Interface mutations in a nanobody against a Clostridium DUF1659 protein

The target is a DUF1659 domain-containing protein from Clostridium.

Target sequence: MAVNNVKTSKAINLICKVGVDNDGKDILKSQRFSKIKVSATDEELYELATEVDNLLAGEMKQVVKEEKGYLLG

Starting nanobody sequence: DVQLVESGGGLVQPGGSLRLSCAASGFTISDYPSGWFRQAPGKEREFIGSILGGGGDTMYAVSEKGRFTISRDNSKNTLYLQMNSLRPEDTAVYYCAAVVDDDSVRIWLYWGQGTLVTVSS

Computed backbone of the complex, before any changes:
């Protein structure tokens, strides 16, 4: 029986430094973009992250890719 | 269509205060990062600060230490820049910007048309 992966969504989650706490540790927050085409390539996702970094003053720390799909048999 | 429209610029004396508004349409301002930039004549565009979608955490350029405050009114879909203790070097065209996704492979950095702030006696 063949199993098909039917992808239903793709998103990126950008982890950004927004400050430093009283102990000198970075305060990190996330900004999620959830309207990404499931066909988007990793290169295209990187380009999207660089557009967001224009608003983050270079404080973007990580880009996390998220994918969801169903396995159908 | 996504649109950003700044308002509230004008002539103000040194030491004065001014609040700029950025009315957003075509998207929900509280879902996306948005922020303020400025460009003085003959200078490169300068980042002032931004506010993240969701919880509304703010980030500011080091040079703007405590004089400027970014806020958002979600019921009016509007971003604000409160500027206090204004100096002649704050004279510039002020732009709001936002990064908004859609059902494409690209996220776009959208810009308003700008509003002029002149600080002069």

All structures and effects on binding described here come from computation, and none has been measured.

The first step makes p.Val99Ala in the nanobody's CDR3 (numbering is sequential along each chain). Val99 rests against target Phe33, Val52 and Leu55. The mutation is predicted to weaken binding, so the starting design remains the current lead. No reliable binding pose emerges, perhaps because alanine covers too little of this nonpolar patch in the starting loop.

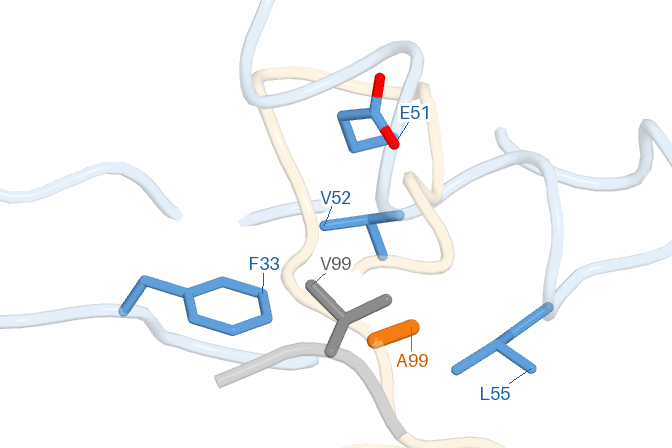
The p.Val99Ala variant is overlaid on the earlier pose, with the old side chain gray, the new one orange and target Phe33, Glu51, Val52 and Leu55 blue. These views use one predicted model apiece and draw its polar contacts as dashes; only those that persist from model to model count as bonds in the text.

Step 2 combines p.Gly53Ile in CDR2 with p.Asp101Gly in CDR3. The Gly53 backbone hydrogen-bonds to target Gln31, while Asp101 touches target Phe33 and Lys35 and bonds to the backbone of Ser34 and Lys35. The modelled interaction gets weaker, and the pose is uncertain. Either crowding by isoleucine or loss of the aspartate's hydrogen bonds could be responsible.

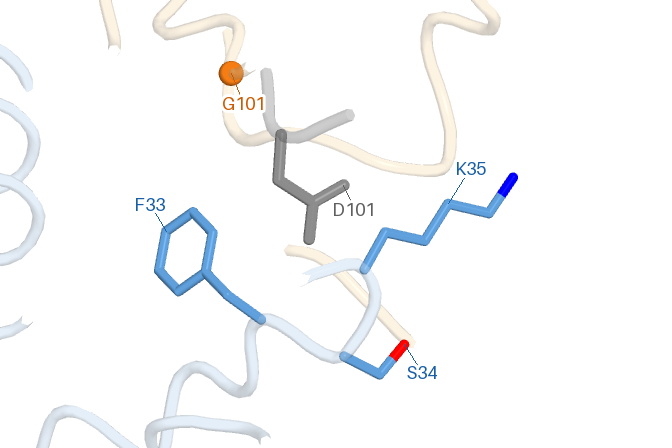
The p.Asp101Gly site is shown with target Phe33, Ser34 and Lys35.

Step 3 introduces p.Leu109Thr in CDR3, where leucine only grazes target helix residues Glu51, Asn54 and Leu55. This is predicted to be harmful. The variant cannot be placed confidently, but a small polar side chain may shelter the helix less well.

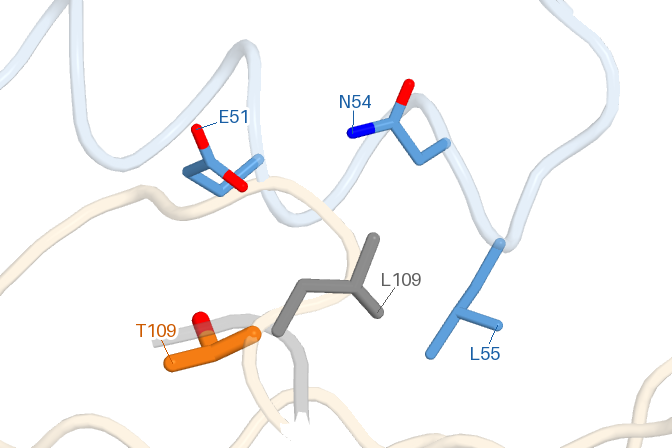
The p.Leu109Thr variant is overlaid on the earlier pose beside target Glu51, Asn54 and Leu55.

Step 4 pairs p.Met59Thr in CDR2 with p.Ser104Tyr in CDR3. Met59 lies against target Val18, Leu56 and Glu59, and Ser104 brushes target Lys35, Ile36 and Lys37. The pair is predicted to diminish binding. With no dependable pose, threonine's shorter reach and tyrosine's bulk are both plausible causes.

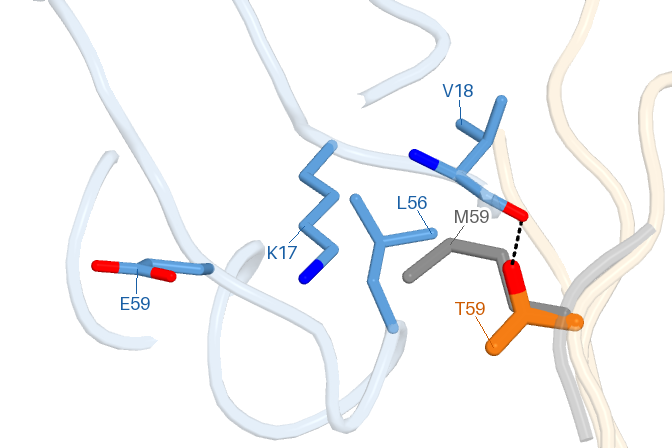
Target Lys17, Val18, Leu56 and Glu59 are drawn around p.Met59Thr.

In step 5, p.Leu52Ser in CDR2 accompanies p.Asp101Glu. Leu52 lightly touches target Val18, Lys29, Gln31 and Leu56, and Asp101 bonds to the target loop at Ser34 and Lys35. Binding is predicted to weaken, and the pose is unresolved. Serine offers less nonpolar surface, and glutamate may be too long for the loop bonds.

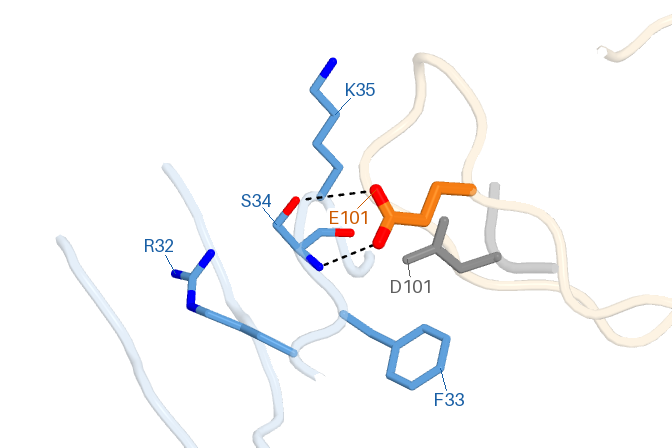
The p.Asp101Glu site appears with target Arg32, Phe33, Ser34 and Lys35.

Step 6 makes p.Trp108Gly in CDR3, where tryptophan has no consistent contact with the target. The modelled interaction gets much stronger, and this variant becomes the current lead. Gly108 only skims target Leu48, but binder Leu52 now settles against target Cys16 and Leu56, and binder Val99 reaches target Glu51. Binder Ser50 loses its hydrogen bond to the target Leu55 backbone. Removing the bulky ring, or adding glycine's flexibility, probably lets the loops fit more closely.

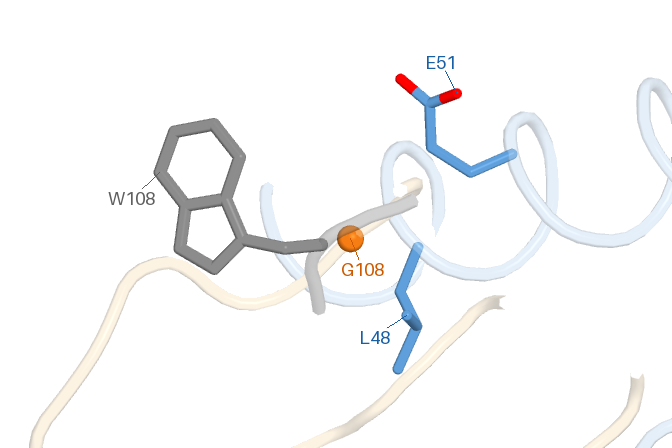
The p.Trp108Gly site is shown with target Leu48 and Glu51.

Step 7 applies p.Leu52Ser alone to the new lead, in which Leu52 contacts target Cys16, Val18 and Leu56. It is predicted to weaken binding greatly. No convincing pose remains, which suggests that serine cannot replace leucine on this hydrophobic surface.

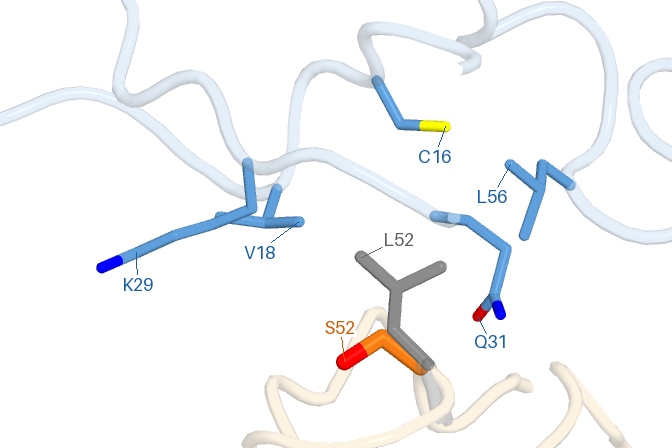
The p.Leu52Ser variant is overlaid on the earlier pose near target Cys16, Val18, Lys29, Gln31 and Leu56.

Step 8 tests p.Leu109Ile, at a leucine that now leans on target Glu51. The mutation is predicted to diminish binding. Isoleucine touches the same residue, so the contacts do not explain the loss.

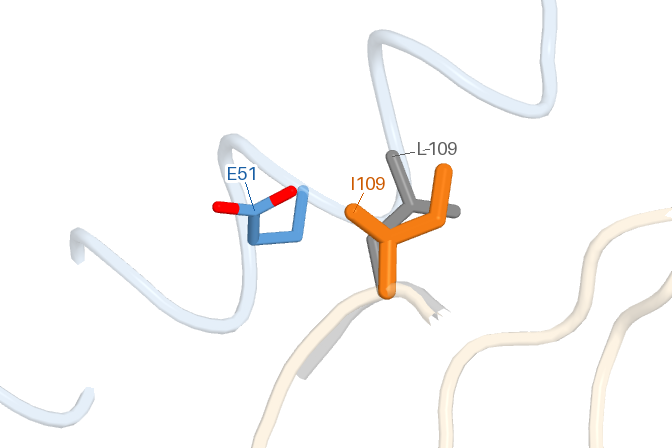
Target Glu51 is drawn beside p.Leu109Ile.

Step 9 makes p.Pro33Ala in CDR1, where proline sits against target Gln31, Phe33, Val52 and Leu55. The modelled interaction gets much weaker, with no trustworthy pose. The proline ring probably supplies both a compact nonpolar surface and a restraint on loop shape.

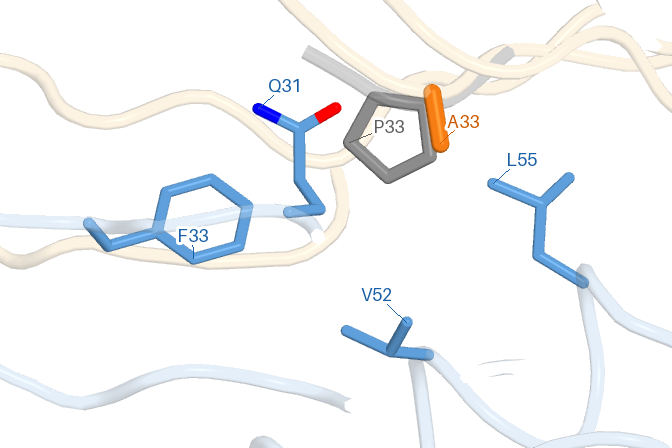
The p.Pro33Ala site appears with target Gln31, Phe33, Val52 and Leu55.

Step 10 combines p.Tyr32Leu in CDR1 with p.Val99Ala. Tyr32 contacts target Phe33, and Val99 contacts target Phe33, Leu48, Glu51, Val52 and Leu55. The pair is predicted to boost binding greatly, and both join p.Trp108Gly in the current lead.

Leu32 touches target Gln31 as well as Phe33, while Ala99 retains target Phe33 and Val52. Binder Pro33, Phe37 and Phe47 gain contacts with target Leu56, Asn54 and Leu55, respectively, whereas binder Asp31, Pro33 and Leu52 lose theirs with target Gln31, Phe33 and Val18. The two smaller side chains may let the nanobody settle differently against the helix. Alanine alone is predicted to be harmful in step 1, so its effect may depend on its surroundings, or Leu32 may outweigh its cost.

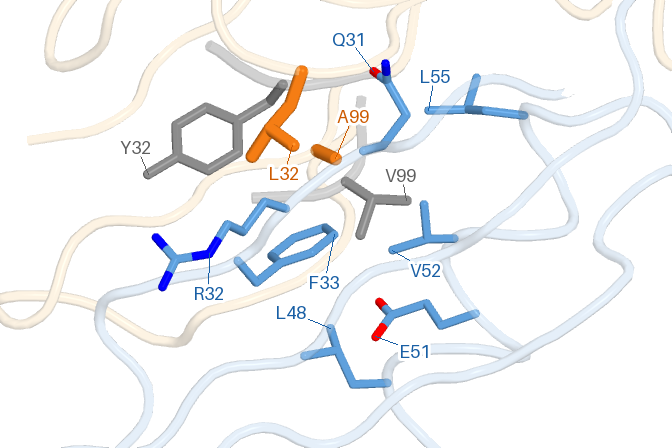
Both p.Val99Ala and p.Tyr32Leu are shown with target residues including Gln31, Phe33, Val52 and Leu55.

Step 11 joins p.Leu52Ser with p.Ile107Leu in CDR3. Leu52 now meets target Cys16, Lys29 and Gln31, and Ile107 nestles among target Phe33, Lys35, Ile36 and Leu48. The combination is predicted to be very harmful, and the pose is uncertain. Given step 7, serine could account for the loss, leaving the effect of Leu107 unknown.

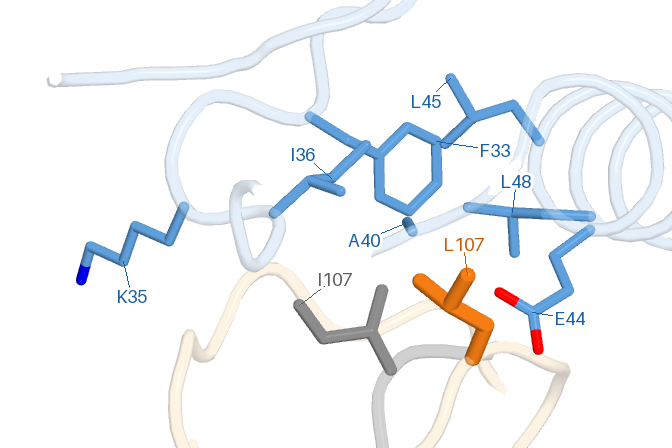
The p.Ile107Leu site is shown with target residues including Phe33, Lys35, Ile36 and Leu48.

Step 12 introduces p.Asp101Asn. The aspartate touches target Phe33 and Lys35 and hydrogen-bonds to the Ser34 side chain and the backbone of Ser34 and Lys35. The exchange is predicted to be harmless, but is not carried forward. Asparagine keeps all of these contacts except the Ser34 backbone bond, suggesting that size and hydrogen bonding matter more here than charge.

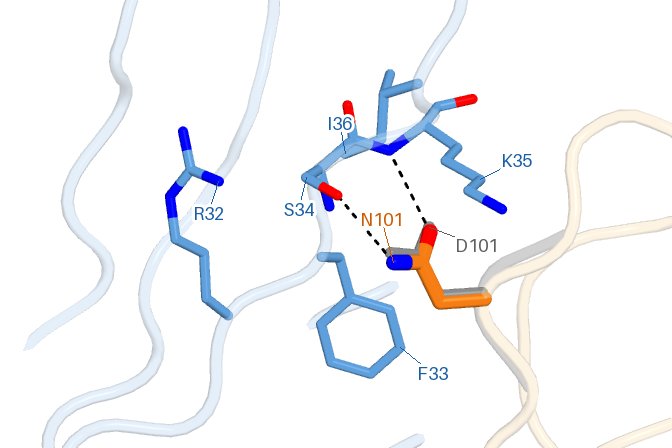
Target Arg32 through Ile36 are drawn around p.Asp101Asn.

Step 13 pairs p.Leu52Asn with p.Ile107Leu. Leu52 rests on target Cys16, Lys29 and Gln31, and Ile107 on target Phe33, Lys35, Ile36 and Leu48. Binding is predicted to weaken sharply. The nanobody adopts a different pose, with Asn52 just reaching target Gln31 and Arg32, and Leu107 lying on target Glu44, Leu45 and Leu48. Losing a hydrophobic anchor may permit the shift, though either mutation could contribute.

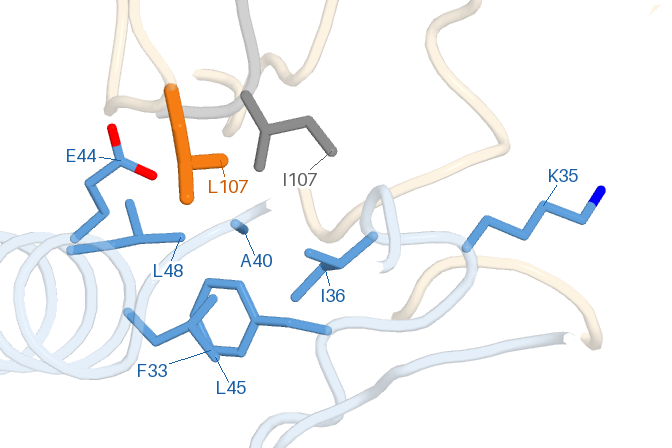
The p.Ile107Leu site appears with target residues including Phe33, Ile36, Glu44, Leu45 and Leu48.

Step 14 makes p.Leu32His and p.Asp101Lys. Leu32 contacts target Gln31 and Phe33, and Asp101 bonds to target Ser34 and Lys35. The modelled interaction gets far weaker. His32 hardly reaches leucine's partners, and Lys101 holds target Lys35 but loses Phe33 and Ser34. Looser packing, lost hydrogen bonds and neighboring positive charges may all play a part.

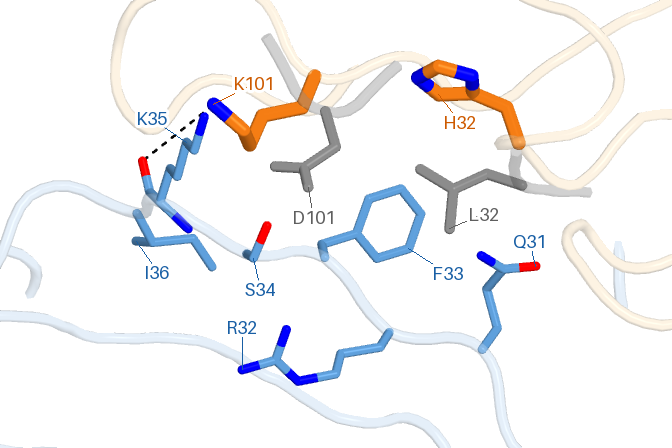
Both p.Asp101Lys and p.Leu32His are shown along target Gln31 through Ile36.

Step 15 tests p.Leu52Asn alone, replacing the leucine that lies on target strand residues Cys16, Lys29 and Gln31. It is predicted to diminish binding severely, and the variant finds no settled pose. As with serine, a polar side chain seems a poor substitute for leucine's nonpolar packing.

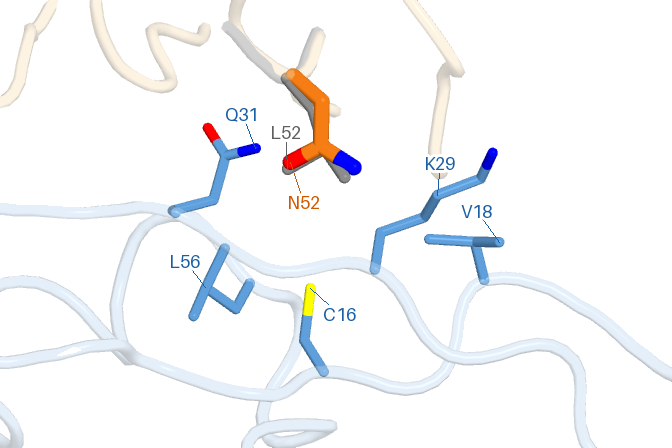
The p.Leu52Asn variant is overlaid on the earlier pose near target Cys16, Val18, Lys29, Gln31 and Leu56.

Step 16 combines p.Ser34Thr in CDR1 with p.Ser50Asp in CDR2. Binder Ser34 grazes target Leu55, while Ser50 touches that leucine and, in this lead, hydrogen-bonds to its backbone. Together they are predicted to be very harmful. Thr34 still only grazes Leu55, and Asp50 bonds to the target Ala57 backbone instead. Binder Phe37 and Phe47 lose target Asn54 and Leu55, although binder Asp57 gains a salt bridge to target Lys29. A charge beside the hydrophobic helix end may disturb the fit, but the two mutations are not tested separately.

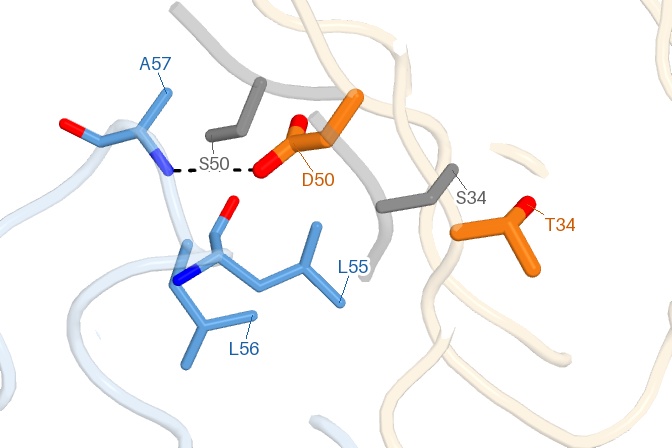
Target Leu55, Leu56 and Ala57 are drawn with p.Ser50Asp and p.Ser34Thr.

Step 17 makes p.Leu109Ile in the current lead, where Leu109 touches target Glu51 and Leu55 and bonds to Glu51 through its own backbone. Predicted binding is essentially unchanged, and leucine is retained. Isoleucine preserves those contacts and adds target Val52, which binder Ala99 loses. This trade may explain why the mutation is tolerated better than in step 8.

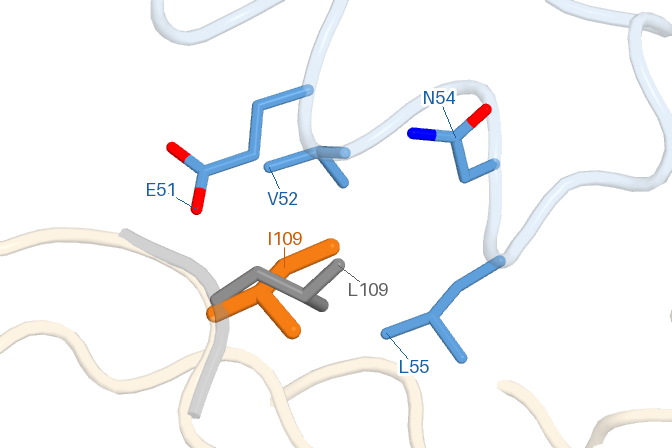
The p.Leu109Ile site appears with target Glu51, Val52, Asn54 and Leu55.

Step 18 pairs p.Asp103Gly with p.Arg106Lys in CDR3. Asp103 brushes target Lys35, and Arg106 forms a salt bridge with target Glu51. The pair is predicted to be harmless, and the current lead stands. Gly103 lightly touches target Lys35 and Lys37, while Lys106 has no lasting target contact. The salt bridge therefore seems dispensable, unless glycine offsets its loss.

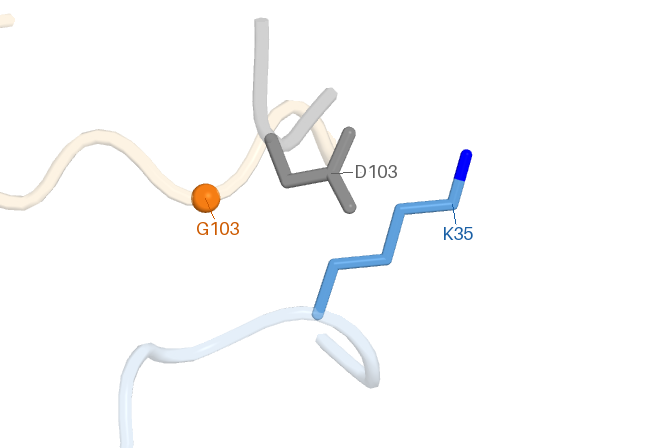
Target Lys35 is drawn beside p.Asp103Gly.

Step 19 introduces p.Asp101His at the aspartate that engages target Phe33, Ser34 and Lys35. The modelled interaction gets much weaker. Histidine still touches Lys35 and bonds to the Ser34 backbone, but loses Phe33 and the other hydrogen bonds. Its ring probably fits poorly where aspartate and asparagine are accommodated.

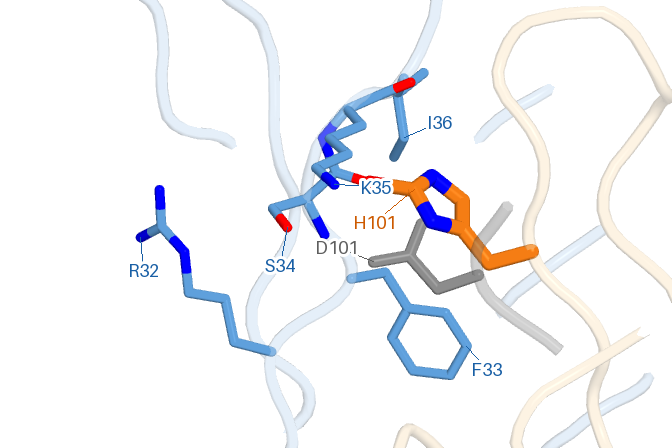
The p.Asp101His site is shown with target Arg32 through Ile36.

The best design overall comes from step 10 and carries p.Tyr32Leu, p.Val99Ala and p.Trp108Gly, which together are predicted to strengthen binding greatly over the start.

Final nanobody sequence: DVQLVESGGGLVQPGGSLRLSCAASGFTISDLPSGWFRQAPGKEREFIGSILGGGGDTMYAVSEKGRFTISRDNSKNTLYLQMNSLRPEDTAVYYCAAAVDDDSVRIGLYWGQGTLVTVSS

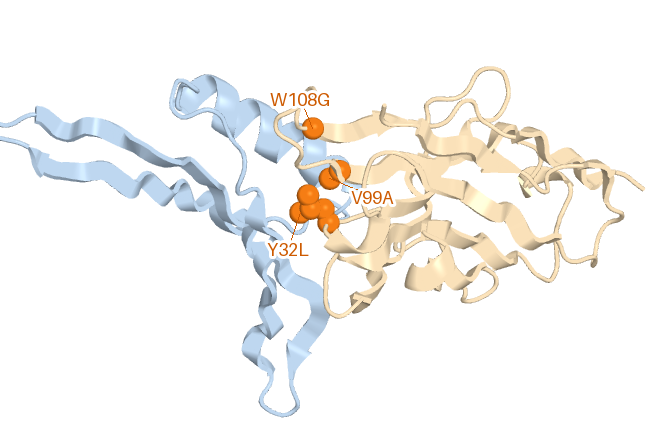
The final complex shows the target in pale blue and the nanobody in pale orange, with side chains that differ from the start as orange spheres.

The predictions favor a binder that fits compact nonpolar side chains against the target's strands around Gln31 and Phe33 and its helix from Leu48 to Leu55. On the binder, Pro33 and Leu52 have the clearest support, with further packing from Leu32, Met59, Ala99, Ile107, Leu109 and framework Phe37 and Phe47. The target loop at Ser34 and Lys35 is best served by a short hydrogen-bonding side chain, aspartate or asparagine, at binder position 101. Glycine is strongly favored over tryptophan at 108 despite making little contact, and Leu32 and Ala99 are supported as a pair.

The predictions disfavor polar replacements at binder positions 52 and 109, alanine at 33 and histidine at 101. Aspartate at 50, histidine at 32, and glycine, glutamate or lysine at 101 also look best avoided, although that evidence comes only from paired mutations.